Biochemist: The target is a Trichome birefringence-like C-terminal domain-containing protein from Mesangiospermae, possibly just one domain of it.

Target sequence: MRPNGVKLFRTQSPRHFEGGDWNEGGSCQRDKPLSAEEVEELFSLDNNGTNVEARLVNQHLVRALENSTFKVLNITGMSEFRADAHPSTTGGKKHDDCMHWCLPGPTDTWNDLLAANLLATES

Starting minibinder: SLEAFLELIDAAVKLQKEIDSNPNNRVLGMIPDLDDGEVVFTVRQGDRIIVITMRLDEDDKIHQSIRVVQ

Backbone model:
Amino acid sequence: MRPNGVKLFRTQSPRHFEGGDWNEGGSCQRDKPLSAEEVEELFSLDNNGTNVEARLVNQHLVRALENSTFKVLNITGMSEFRADAHPSTTGGKKHDDCMHWCLPGPTDTWNDLLAANLLATES
Amino acid sequence: SLEAFLELIDAAVKLQKEIDSNPNNRVLGMIPDLDDGEVVFTVRQGDRIIVITMRLDEDDKIHQSIRVVQ
């Protein structure tokens, strides 16, 4: 049974810049989700990935909260696949926004995951 | 910067402990946002839910704001 006062932290939302970082002309014009191999190419800390910041933040956050009662709402892994879910010029926007998400999109999935996690802590 | 954001996380962890030490408050949730340079807490304060935002400005200085959720 979980005690009253359940604390949740949400993991960091990933970015999907390709061909440069946010200040280097990078873009996010994928029209399909990434394969698992492509995810690791962009995000792996071991491969010096081009978008490693979310995993670095998560590593730090988990360590900083290690001795706490916070539970994890892990949205990072599922969202790393969704390079296709950012506002982009391919979708008719004036600019690519590789740090924010289309609506509807991954944030709706995060809300569903939150609800599922709250039900799982019912006691 | 990434380094400043990591320092923001450390400051946010310290602040949440301070808030949670007051029996009138209880931290419910914590959300990092590297891209907007902020960390957001949800806190139960008595009968209310409040949202506290810690944000980095352009000089990587930390600012705090509070909003009551109805």
């Amino acid at each position: 049974m979980r005690p009253n006062g359940v604390k949740l932290f949400r993991t960091q939302s990933p970015r999907h810049f390709e061909g440069g970082d946010w200040n280097e002309g990078g873009s996010c014009q994928r029209d399909k989700p990434l394969s698992a191999e492509e995810v690791e190419e962009l995000f792996s800390l071991d491969n010096n990935g081009t978008n490693v910041e979310a995993r670095l933040v998560n590593q730090h956050l988990v360590r900083a909260l290690e001795n706490s009662t916070f539970k994890v709402l892990n949205i990072t892994g599922m969202s790393e696949f969704r390079a296709d879910a950012h506002p982009s010029t391919t979708g008719g926007k004036k600019h690519d926004d590789c740090m924010h998400w289309c609506l509807p999109g991954p944030t709706d999935t995060w809300n569903d995951l939150l609800a599922a996690n709250l039900l799982a802590t019912e006691s | 910067s990434l380094e400043a954001f990591l320092e923001l996380i450390d400051a946010a962890v310290k602040l949440q402990k301070e808030i949670d030490s007051n029996p009138n408050n209880r931290v419910l949730g914590m959300i990092p946002d590297l891209d907007d340079g902020e960390v957001v807490f949800t806190v139960r304060q008595g009968d209310r839910i409040i949202v506290i935002t810690m944000r980095l400005d352009e000089d990587d200085k930390i600012h705090q704001s509070i909003r009551v959720v109805q």

Structural biologist: All structures and binding effects here are computed estimates that only experiments could confirm.

Biochemist: In the first trial, do P32I and D35P make the binder bind the target better?

Structural biologist: No, predicted binding is far worse. Originally, binder P32 rests against target L61 and hydrogen-bonds through its backbone to target R10, while binder D35 forms a salt bridge with target R15. The variant cannot be placed reliably. Losing the ring at 32 or the charge at 35 could be responsible.

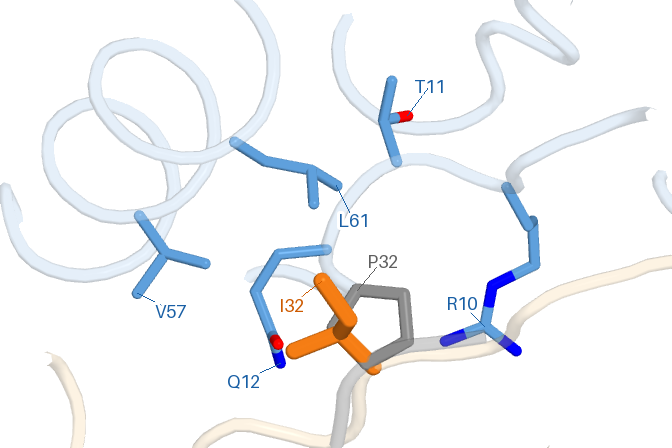
P32I overlaid on the earlier pose near target R10, Q12 and L61, with the old side chain gray, the new one orange and target residues blue. These views use one predicted model apiece and draw its polar contacts as dashes; some don't hold up in repeat predictions, and the text doesn't count them.

Biochemist: Does the D10N, V13Y variant hold on more tightly?

Structural biologist: Seemingly not; its predicted grip loosens greatly. In the binder's first helix, D10 hydrogen-bonds to target H60 and V13 touches target L65. No trustworthy pose emerges after the mutations. Tyrosine may be too bulky, or asparagine a poorer partner for histidine.

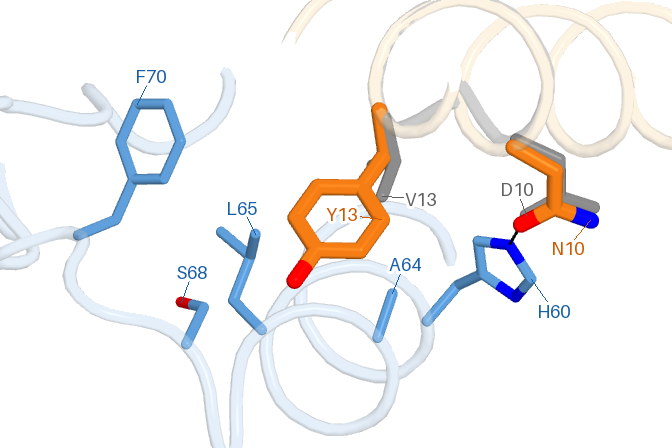
V13Y and D10N near target H60, L65 and F70.

Biochemist: Tell me whether K17E with G29L leaves binding better or worse.

Structural biologist: Better, by prediction, so this becomes the current lead. In the binder's first strand, G29 only grazes target L8 and F70, whereas leucine nestles against target L8 and L114. Covering that hydrophobic patch is the likely gain. Binder position 17 has no steady target contact either way, though its contribution cannot be excluded.

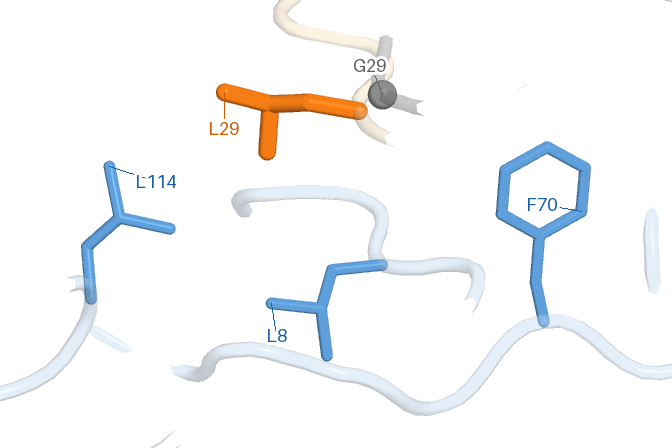
G29L with target L8, F70 and L114.

Biochemist: Could L6P and L28D give a tighter hold?

Structural biologist: No, the modelled hold stays similar, and the current lead remains. Binder position 6 keeps target H60 but loses V57, and the backbone at binder 28 pairs with target V6 instead of L8. The pose shifts, bringing binder L2 against target R15 and binder F5 against target Q12. These gains may offset the losses, even though proline usually disrupts a helix.

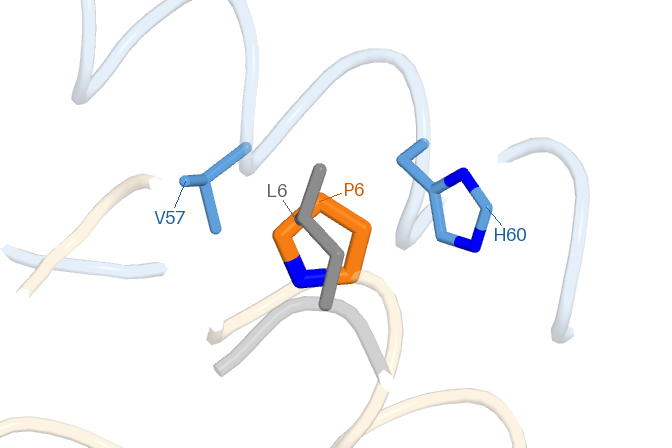
L6P beside target V57 and H60.

Biochemist: Do Q16D and L28P improve binding?

Structural biologist: No, it is predicted to bind worse. Binder position 16 still touches target F70 and adds a salt bridge to target K7, and P28 retains a backbone bond to target L8. However, binder I9 loses target L61 and binder V27 loses target F70. Proline may distort the strand, or aspartate may suit the helix poorly.

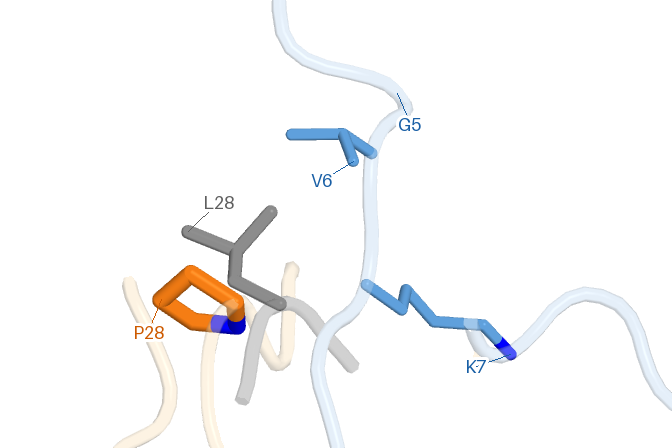
L28P near target G5, V6 and K7.

Biochemist: Does the V13L, D35Q variant grip more tightly?

Structural biologist: Seemingly not; its computed grip stays similar, so neither mutation is kept. Binder L13 reaches beyond target L65 to F9 and F70. In the binder's loop, Q35 trades the salt bridge with target R15 for a hydrogen bond to target Q12, while staying against target M99. Gains and losses may cancel.

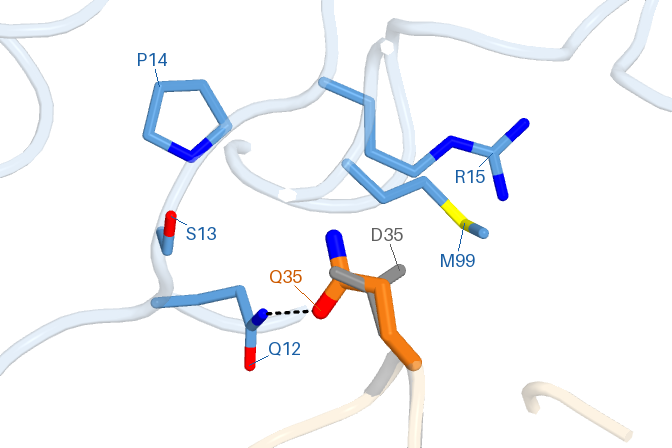
D35Q among target Q12, R15 and M99.

Biochemist: Do D35N and D59N leave it better or worse than the current lead?

Structural biologist: Better in the predictions, and both carry forward into the current lead. Binder N35 replaces the salt bridge to target R15 with a hydrogen bond, and also bonds to the backbone of target S13 and M99. Unlike aspartate, an amide can donate as well as accept hydrogen bonds, which plausibly suits this spot. Nearby, binder D33 gains a salt bridge to target R10, and binder P32 moves its backbone bond from target R10 to Q12. Binder position 59 makes no steady target contact, but the mutations' effects are not separated.

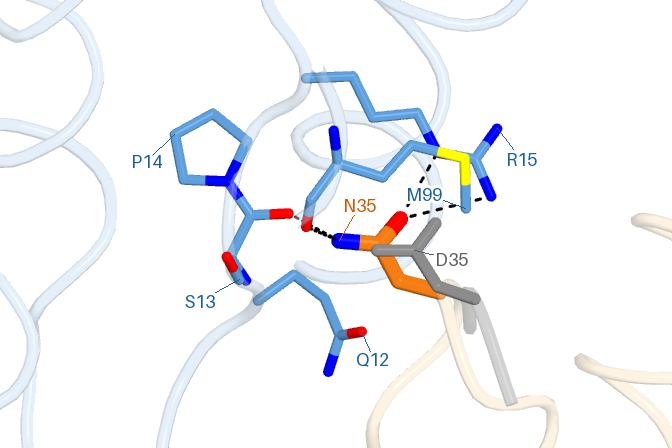
D35N with target S13, R15 and M99.

Biochemist: Could R26D and L29G tighten the hold?

Structural biologist: No, a looser hold is predicted. Binder R26 lies along target K7 and hydrogen-bonds to the backbone of target G5; aspartate exchanges these for a salt bridge to K7. Binder G29 gives up the leucine's snug contact with target L8 and L114. That fits the idea that the leucine matters, although either mutation could contribute.

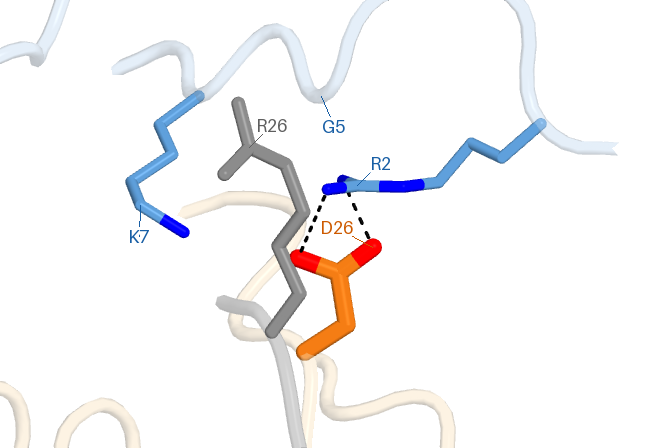
R26D near target R2, G5 and K7.

Biochemist: Do L2F and P32K make it bind better?

Structural biologist: No, modelled binding is far worse. Binder F2 extends the leucine's contact with target E53 to L56 and V57. Binder K32 touches target F9 but loses the proline's contacts with target L61 and Q12, and binder V27 loses target K7 and F70. A long, charged side chain at 32 may unsettle the strand.

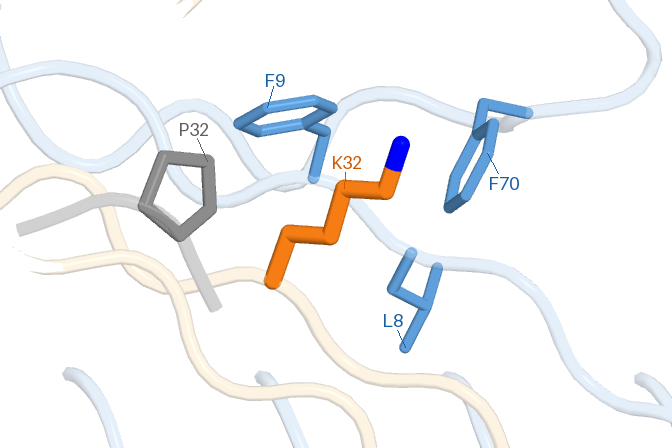
P32K near target L8, F9 and F70, with the old binder overlaid on the new pose.

Biochemist: Does the L28R, M30G variant hold on more tightly?

Structural biologist: Seemingly not; its predicted grip is far looser. Binder L28 pairs backbone to backbone with target L8, and binder M30 does so with target L8 and R10 while its side chain meets F9 and F70. The variant adopts another pose, with neither position in steady contact. Glycine is flexible and has no side chain to bury, so it may undermine that pairing.

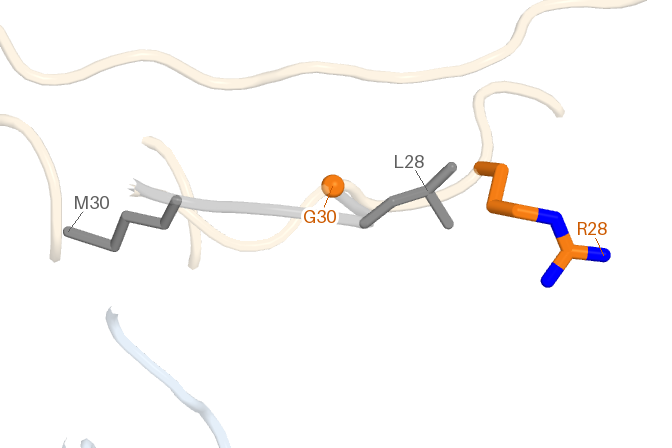
M30G and L28R, with the old binder overlaid on the new pose and no target residue near enough to draw.

Biochemist: Tell me whether L2H with D36H binds better or worse.

Structural biologist: Worse, as computed. Binder H2 keeps target E53 and adds L56, but binder H36 only brushes target H100, to which the aspartate hydrogen-bonds. Binder P32 and D33 also lose their links to target Q12 and R10. The short acid may help seat this loop.

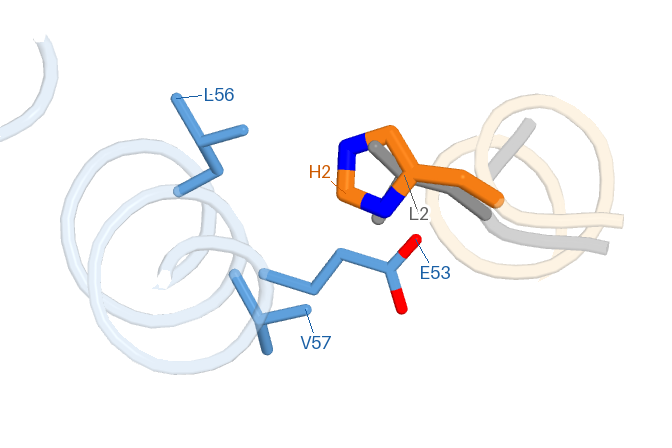
L2H beside target E53, L56 and V57.

Biochemist: Could L6M and R26Y give a tighter hold?

Structural biologist: No, a looser one is expected. Both keep their old partners, with binder M6 adding target L56 and binder Y26 adding target N4 and V6. Yet binder P32, D33 and L34 lose contacts with target Q12, R10 and V57, respectively. The local changes do not explain the decline, though those distant losses might.

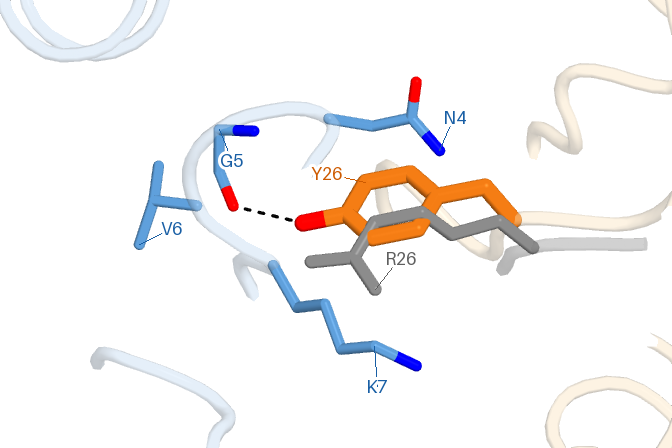
R26Y with target N4, G5, V6 and K7.

Biochemist: Do L6I and D36E improve binding?

Structural biologist: No, predicted binding drops. Binder I6 keeps target H60 but loses V57, and binder E36 loses the hydrogen bond to target H100. Since L6P also gives up V57 without an overall penalty, I suspect position 36, where the right length may matter as well as charge.

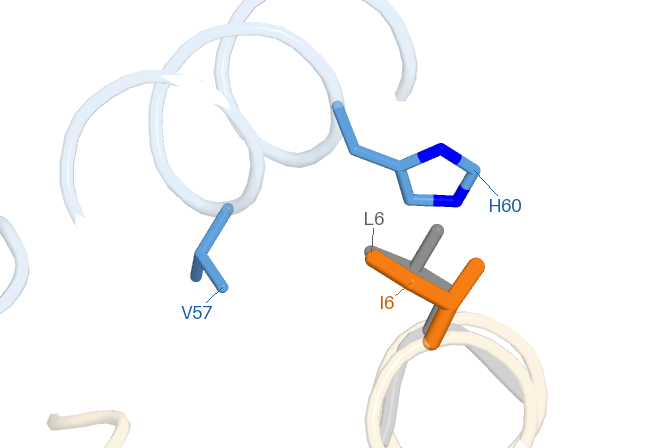
L6I beside target V57 and H60.

Biochemist: Does the D20R, R44E variant grip more tightly?

Structural biologist: Seemingly not; the modelled grip weakens greatly. Binder D20 forms a salt bridge with target K7, whereas arginine puts a positive charge beside that lysine, despite gaining a hydrogen bond to target T69. Binder R26 and V27 lose their K7 contacts too. Repulsion is the likely cause, since binder R44 gives up only a marginal contact with target R2.

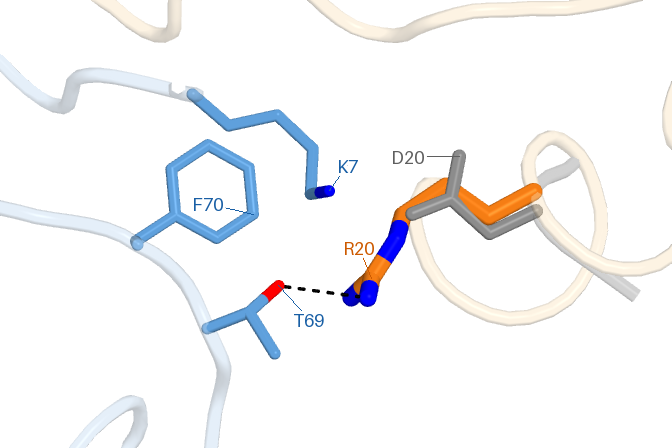
D20R near target K7, T69 and F70.

Biochemist: Do V27L and L28D leave binding better or worse?

Structural biologist: Worse, by prediction. Binder L27 touches target K7 and F70 but lacks the valine's backbone bond to K7, while binder D28 still pairs with target L8. Binder R26 loses target G5 and K7. L28D also appears in a variant that holds level, so suspicion leans toward losing valine, whose branched shape favors strands.

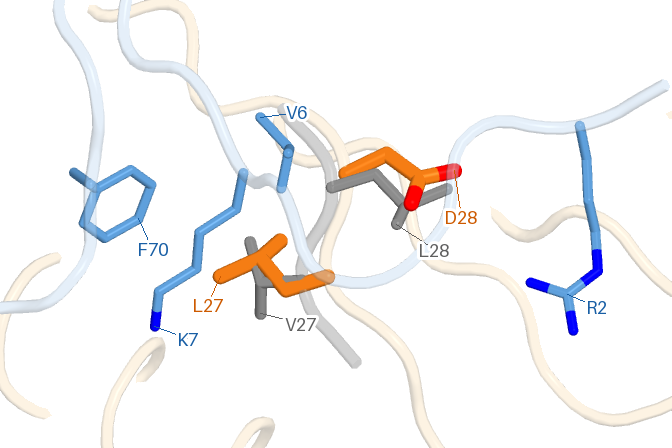
V27L and L28D near target V6, K7 and F70.

Biochemist: Could P32R and N35L tighten the hold?

Structural biologist: No, the predicted hold is far looser, with no dependable pose. The proline that meets target L61 is gone, and leucine cannot make the asparagine's side-chain hydrogen bonds around target S13, R15 and M99. Every replacement of binder P32 so far fares very poorly, though always alongside another mutation.

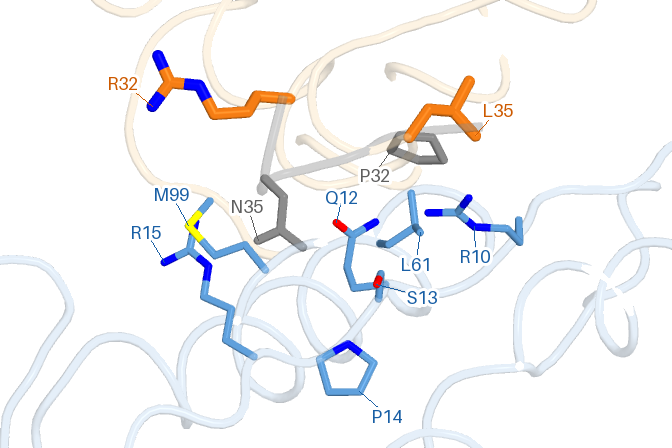
N35L and P32R overlaid on the earlier pose near target S13, R15, L61 and M99.

Biochemist: Do M30I and N35D make it bind better?

Structural biologist: No, computed binding is worse. Binder I30 keeps the methionine's backbone pairing and its contacts with target F9 and F70. Binder D35 regains the salt bridge to target R15 but loses the bonds to the backbone of target S13 and M99. This supports asparagine at 35, without ruling out a cost from isoleucine.

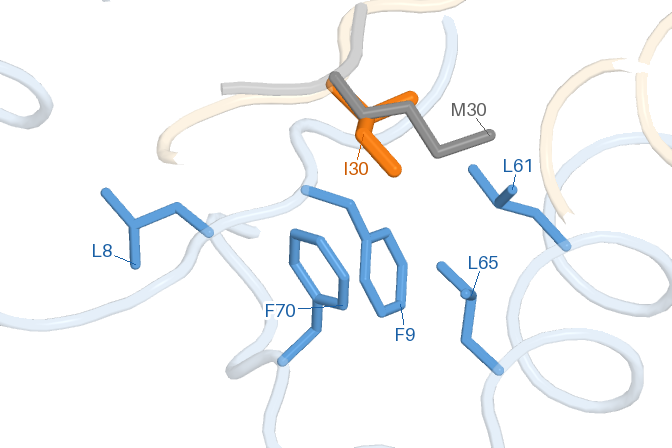
M30I among target L8, F9 and F70.

Biochemist: Does the L34Y, K61R variant hold on more tightly?

Structural biologist: Seemingly not; its predicted grip loosens. Binder Y34 keeps the leucine's contacts with target Q12, R15, E53 and V57, and binder position 61 still has no steady target contact. However, neighboring binder P32, D33 and N35 lose links to target Q12, R10 and S13, respectively. The larger ring may nudge the loop aside.

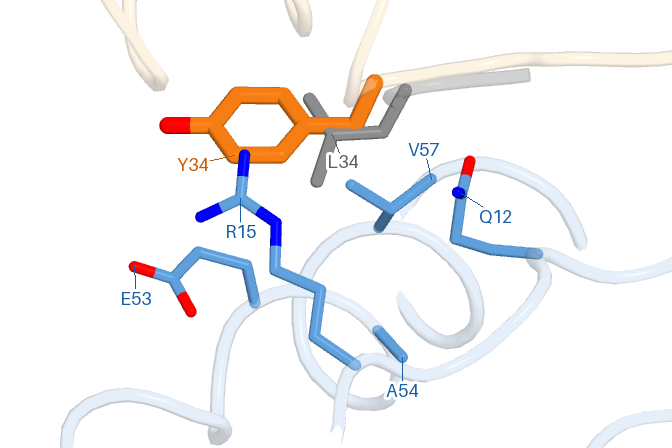
L34Y with target Q12, R15, E53 and V57.

Biochemist: Which design is best overall?

Structural biologist: The one carrying K17E, G29L, D35N and D59N. It is predicted to bind far better than the starting design, with a confidently modelled interface.

Final sequence: SLEAFLELIDAAVKLQEEIDSNPNNRVLLMIPDLNDGEVVFTVRQGDRIIVITMRLDENDKIHQSIRVVQ

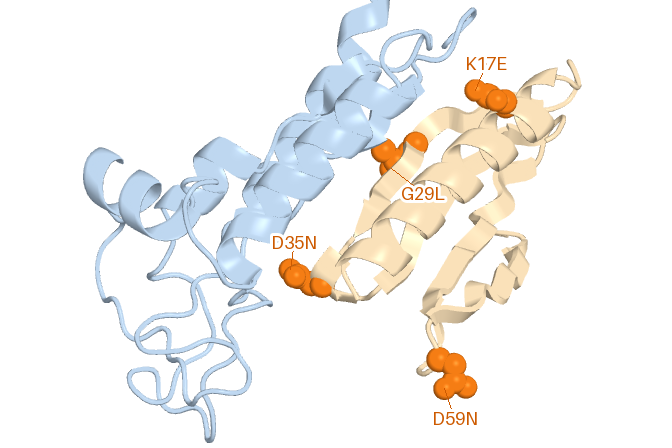
The final complex, with the target pale blue, the binder pale orange and side chains that differ from the start as orange spheres.

Biochemist: What does this target want from a binder?

Structural biologist: The predictions favor a binder strand that pairs with the target's backbone at L8 and R10, though paired mutations make individual preferences tentative. Along that strand they favor R26 and V27 beside target K7, leucine at 29 against target L8 and L114, methionine at 30 against target F9 and F70, and proline at 32 against target L61.

Just beyond, they favor precisely sized binder side chains: D33 for target R10, L34 for target V57, N35 for target S13, R15 and M99, and D36 for target H100. The binder's first helix supplies hydrophobic F5, L6, I9 and V13 across target V57, H60, L61 and L65, with D10 bonding to target H60 and D20 to target K7.

They argue against a positive charge at binder 20, glycine at 29 or 30, replacing P32, and enlarging 34 or 36. Extra local contact does not reliably improve predicted binding when the strand and loop lose their own links to the target.